The binder covers a surface of a GTP-binding protein from Chloroflexota that is built from β-strands, with loops and a short helical stretch at their edges. Hydrophobic side chains occupy the middle of this surface, and charged ones, several of them arginines, lie around it. The binder is an 80-residue helical minibinder that meets the target with its first two helices. All structures and binding effects described here are predicted by computation, and none has been measured in a laboratory.

Target sequence: MRELTKKVCLLGDFYVGKTSLVRRFVEGRFDERYLSSIGVKVDRRVMHVPVDDGDVALTLMLWDLASESDGSPVVPSYYRGASGAILVCDLTRPDTLSAVGRYAERLLATNPEAALVLAANKEDLEEERRVAEDDLAAVAAELQAPIHLTSARTGAGVEELFQQLGMLLLRASRP

Starting binder sequence: MKSRKRIKELLMELLKIADKYWPLFKTQEQKDVLINWEFKIFEKQFDMREKGVSDEEIEKILKELIKEFEKEMEKLLKKN

In the starting model, the binder's Leu15, Phe42 and Phe46 cover a patch formed by the target's Val42, Met61 and Trp63. On one side, the binder's Asp19 and Glu38 form salt bridges with target Arg80. On the other, its Asp47 and Glu50 pair with target Arg44. Each trial mutates the best design so far, called the parent sequence, and is compared with it.

## Trial 1: F39D

F39D ranks worse than the parent sequence. Phe39, on the binder's second helix, lies against target Lys7, whereas Asp39 makes no lasting contact with the target. The hydrogen bond from binder Asp19 to target Ser77 also disappears. An aspartate might seem a natural partner for a lysine, but much of a lysine side chain is hydrocarbon, which a broad ring probably covers better than a short carboxylate can. Phe39 stays.

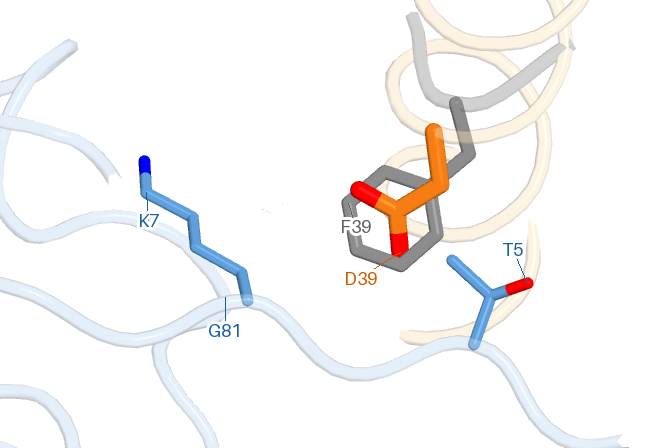
F39D beside target Thr5, Lys7 and Gly81, with the old side chain in gray, the new one in orange and the target's residues in blue. Throughout, dashed lines are the polar contacts of just the one model drawn; a bond that most other predictions lack is treated as absent in the text.

## Trial 2: E38V

With E38V, the design ranks far worse. Glu38 reaches from the second helix to form a salt bridge with target Arg80. Valine has neither the charge nor the length to do so, and its branching is poorly suited to a helix. The variant cannot be placed reliably on the target, so the lost ion pair is a likely but unconfirmed cause. The mutation is discarded.

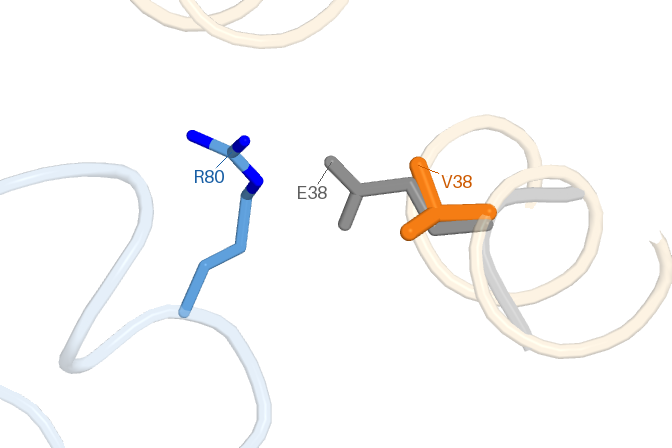
E38V near target Arg80, with the variant laid onto the pose of the earlier design.

## Trial 3: I35D

The mutation I35D also ranks far worse. Ile35, about one helical turn from Glu38, rests against target Arg80 and Gly81. With aspartate there, the binding mode becomes uncertain. Glycine leaves the backbone exposed for close nonpolar contact, and a carboxylate pressed against it would probably shed water without adequate compensation, even with an arginine nearby. The parent sequence keeps Ile35.

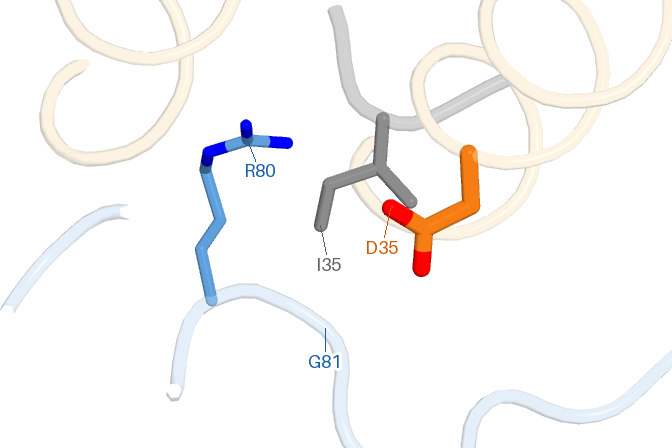
I35D with target Arg80 and Gly81.

## Trial 4: L15K+E50K

Together, L15K+E50K rank far worse than the parent sequence. Leu15, on the first helix, contacts target Trp63 and Ser77, while Glu50, on the second, pairs with target Arg44. The variant has no dependable modelled position. One lysine brings a charge to a hydrophobic contact and the other turns an attraction into a likely repulsion. Either could be responsible, and neither is kept.

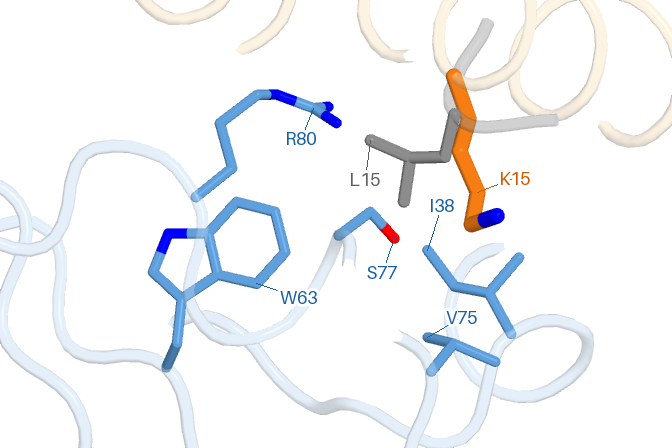
L15K, from L15K+E50K, with target Ile38, Trp63, Val75, Ser77 and Arg80.

## Trial 5: A18G

A18G ranks better. Position 18, on the first helix, only grazes target Arg80, whether it holds alanine or glycine. The gains appear elsewhere: the backbone of binder Leu15 forms a hydrogen bond with Arg80, binder Asp19 settles against target Ser77, and binder Phe39 reaches target Lys6. Glycine usually destabilizes a helix, but removing the methyl group here may give Arg80 room to approach the binder's backbone. Gly18 enters the parent sequence.

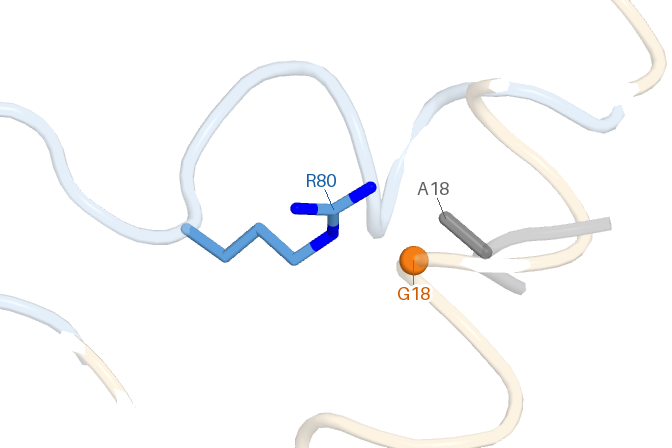
A18G next to target Arg80.

## Trial 6: E43P+R49G

The design carrying E43P+R49G ranks worse. Both positions lie on the second helix. Glu43 forms a hydrogen bond with target Thr5 and touches target Met61, and proline retains only the Met61 contact. Arg49 pairs with target Asp31 and leans on Tyr34, though it lies close to the like-charged Arg33; glycine merely brushes Arg33. The bond from binder Asp19 to target Ser77 is lost too.

Proline and glycine both tend to disturb helices, so the cost could come from lost contacts, a weakened helix or both. The pair is dropped without either being singled out.

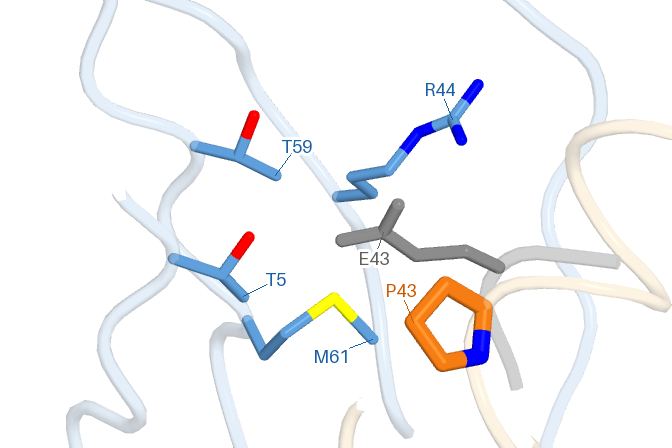
E43P, from E43P+R49G, with target Thr5, Arg44, Thr59 and Met61.

## Trial 7: K8D+L62I

K8D+L62I yields a design that ranks better. On the first helix, Lys8 lies against target Tyr34, whereas Asp8 forms a salt bridge with target Arg33. Neighboring contacts rearrange. Binder Leu11 meets Arg33, binder Arg4 no longer sits near that positive charge, and binder Met12 trades target Ile38 for Leu35 and Ser36. Position 62, on the third helix, makes no persistent target contact with either side chain.

Better charge matching around Arg33 is a plausible explanation, but an effect of Ile62 on the binder's fold cannot be excluded. Both mutations are carried forward.

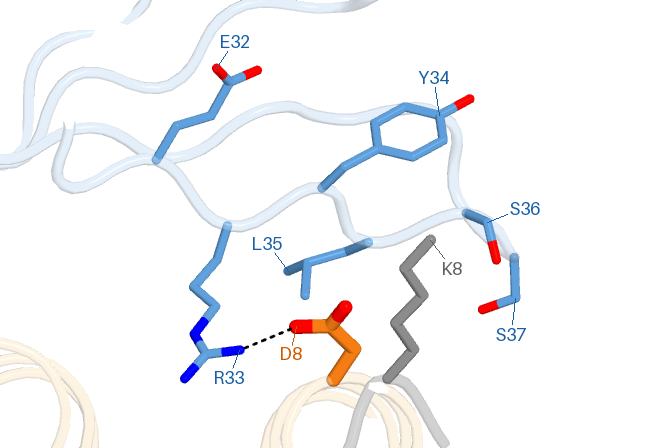
K8D, from K8D+L62I, beside the target stretch from Glu32 to Ser37, including Arg33 and Tyr34.

## Trial 8: E38L

E38L ranks far worse than the parent sequence. The binder again gives up the carboxylate that pairs with target Arg80, and again no reliable binding mode emerges. Leucine is longer than valine and well suited to a helix, so their shared outcome points to the missing charge more than to shape or helix stability. Glu38 remains.

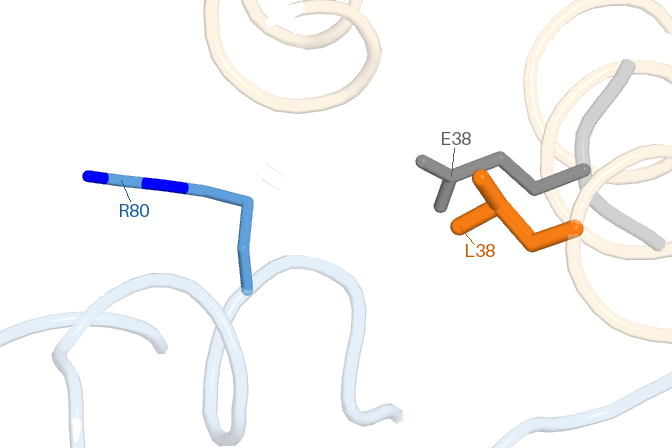
E38L with target Arg80.

## Trial 9: I7M

With I7M, the design ranks better. Both isoleucine and methionine at this first-helix position lie against target Arg33. Around them, binder Leu11 gains target Leu35, binder Phe46 gains target Glu32, and binder Met12 returns to target Ile38 while leaving Ser36 and Ser37. The flexible, unbranched methionine may fit along the arginine more easily and let its neighbors settle.

The salt bridge from binder Asp8 to Arg33 disappears, so the better rank does not depend on it. Met7 joins the parent sequence.

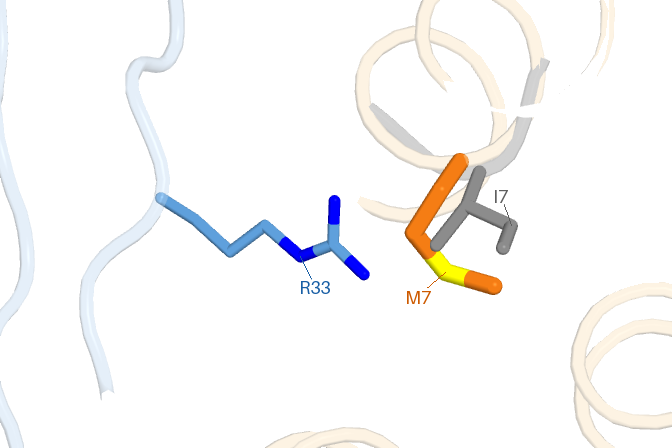
I7M against target Arg33.

## Trial 10: D19E

D19E, which adds just one methylene group, ranks far worse. Asp19, on the first helix, forms a hydrogen bond with target Ser77 and a salt bridge with Arg80. Glu19 keeps the salt bridge, bonds to the backbone of Ser77 and also touches target Pro76. Farther away, binder Phe39 loses target Lys6, while binder Phe46 gains a backbone hydrogen bond with target Arg44.

These contacts do not explain so large a drop, although the longer side chain may fit the site with more strain. Asp19 is retained.

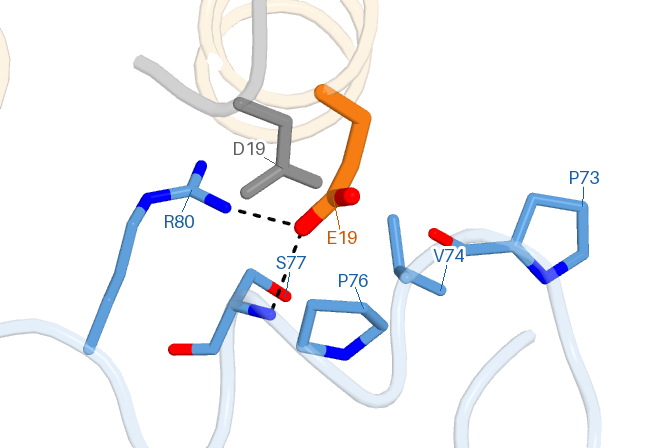
D19E among target Pro73, Val74, Pro76, Ser77 and Arg80.

## Trial 11: K2S

K2S ranks about level with the parent sequence. Neither lysine nor serine at the start of the first helix holds a contact with the target. Binder Asp19 and Gln45 lose their close packing against target Ser77 and Arg33, respectively, which suggests that such small shifts need not matter. The parent sequence is unchanged.

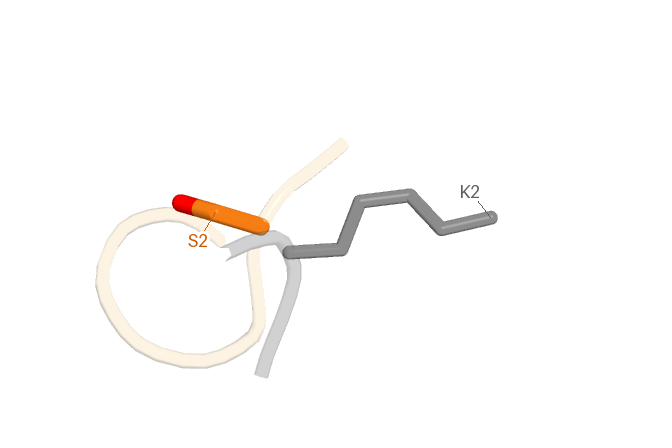
K2S, with no target residue near enough to be drawn.

## Trial 12: Q45R+R49K

The pair Q45R+R49K ranks far worse. In the parent sequence, Gln45 on the second helix lies against target Arg33 and forms a hydrogen bond with it, while Arg49 bonds to the backbone of target Phe30 and Glu32. The new Arg45 instead pairs with Glu32 and bonds to target Tyr34. Lys49 simply touches Glu32, and binder Met7 and Leu11 both lose Arg33.

The new salt bridge apparently does not make up for the disrupted network. Lysine has fewer hydrogen-bond donors than arginine, and a positive charge at position 45 may repel Arg33, but the two effects cannot be separated. Neither mutation is adopted.

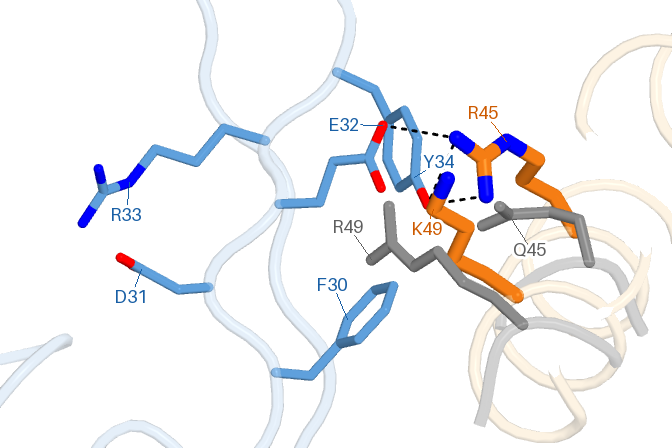
Q45R+R49K with target Phe30, Asp31, Glu32, Arg33 and Tyr34.

## Trial 13: F39Y

For F39Y, the design ranks far worse. Phe39 now contacts target Thr5, Lys6, Lys7 and Met61. Tyrosine keeps all but Lys6 and adds a hydrogen bond to the backbone of Lys7, but the binder shifts on the target. Binder Met7 and Leu11 leave target Arg33, and Leu11 also leaves Leu35, while binder Arg4 and Asp8 find target Tyr34. The site seems unable to take an extra hydroxyl without disturbing the wider fit. Phe39 stays.

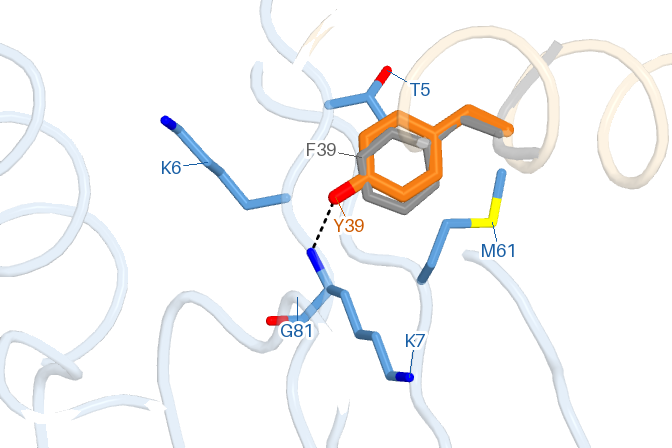
F39Y with target Thr5, Lys6, Lys7, Met61 and Gly81.

## Trial 14: Q45L

Q45L ranks worse. Leucine cannot make the hydrogen bond that Gln45 forms with target Arg33, and it rests on target Tyr34 instead. Binder Met7 and Leu11 again lose Arg33, although binder Asp8 gains bonds to the backbone of target Leu35 and Ser37. Both replacements tried at position 45 accompany this loss of Arg33, which suggests that the neutral amide helps hold the arginine against the first helix. Gln45 is kept.

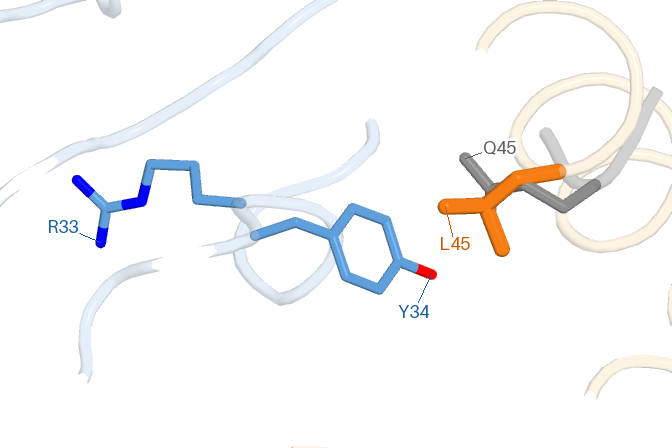
Q45L near target Arg33 and Tyr34.

## Trial 15: F39D

Made in the current parent sequence, F39D ranks far worse. Asp39 keeps none of the ring's contacts with target Thr5, Lys6, Lys7 and Met61, and new contacts from binder Leu34 to target Arg80 and binder Phe46 to target Val42 do not compensate. The drop is larger than in trial 1, perhaps because the ring now covers more of the target. The mutation is rejected.

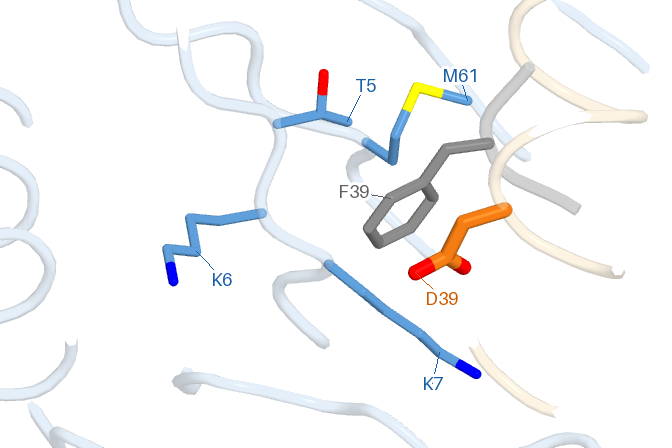
F39D with target Thr5, Lys6, Lys7 and Met61.

## What the target wants from a binder

The best design comes from trial 9 and carries I7M+K8D+A18G+L62I. It ranks far better than the starting design, and its interface is predicted with confidence.

Final binder sequence: MKSRKRMDELLMELLKIGDKYWPLFKTQEQKDVLINWEFKIFEKQFDMREKGVSDEEIEKIIKELIKEFEKEMEKLLKKN

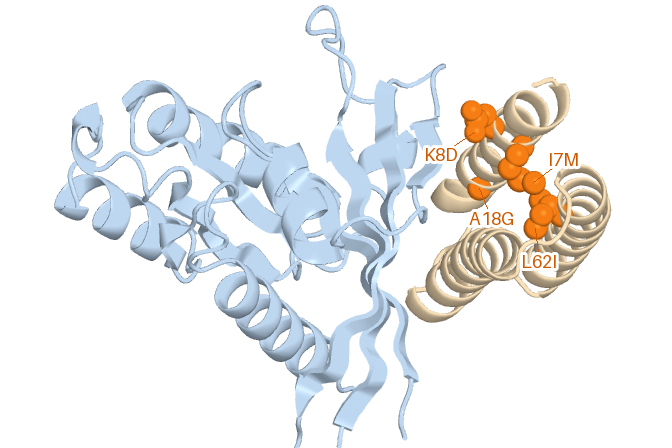
The whole final complex, with the target in pale blue, the binder in pale orange and the side chains that differ from the start as orange spheres.

The predictions favor a hydrophobic center, with the binder's Leu15, Phe42 and Phe46 over the target's Val42, Met61 and Trp63, although none of these binder residues is mutated alone. Beside them, binder position 39 prefers phenylalanine to either aspartate or tyrosine, and position 35 prefers nonpolar isoleucine to aspartate against target Gly81.

Around target Arg80, the favored binder residues are glutamate at 38, the short aspartate at 19 and glycine at 18. Around target Arg33, they are methionine at 7 and glutamine at 45, supported by Leu11 and Met12 against target Leu35. Asp8 and Ile62 are favored as a pair. The model also retains binder Glu43 at target Thr5, Arg49 at the backbone of target Phe30 and Glu32, and Asp47 and Glu50 at target Arg44, though their individual contributions are untested.

The predictions argue against putting charges into nonpolar contacts, removing the carboxylate at 38, or introducing proline and glycine together into the second helix. They also warn against assuming that a conservative substitution is safe, since an added methylene at 19 or hydroxyl at 39 ranks far worse. A new hydrogen bond or salt bridge is not enough to improve a design if the surrounding fit is lost.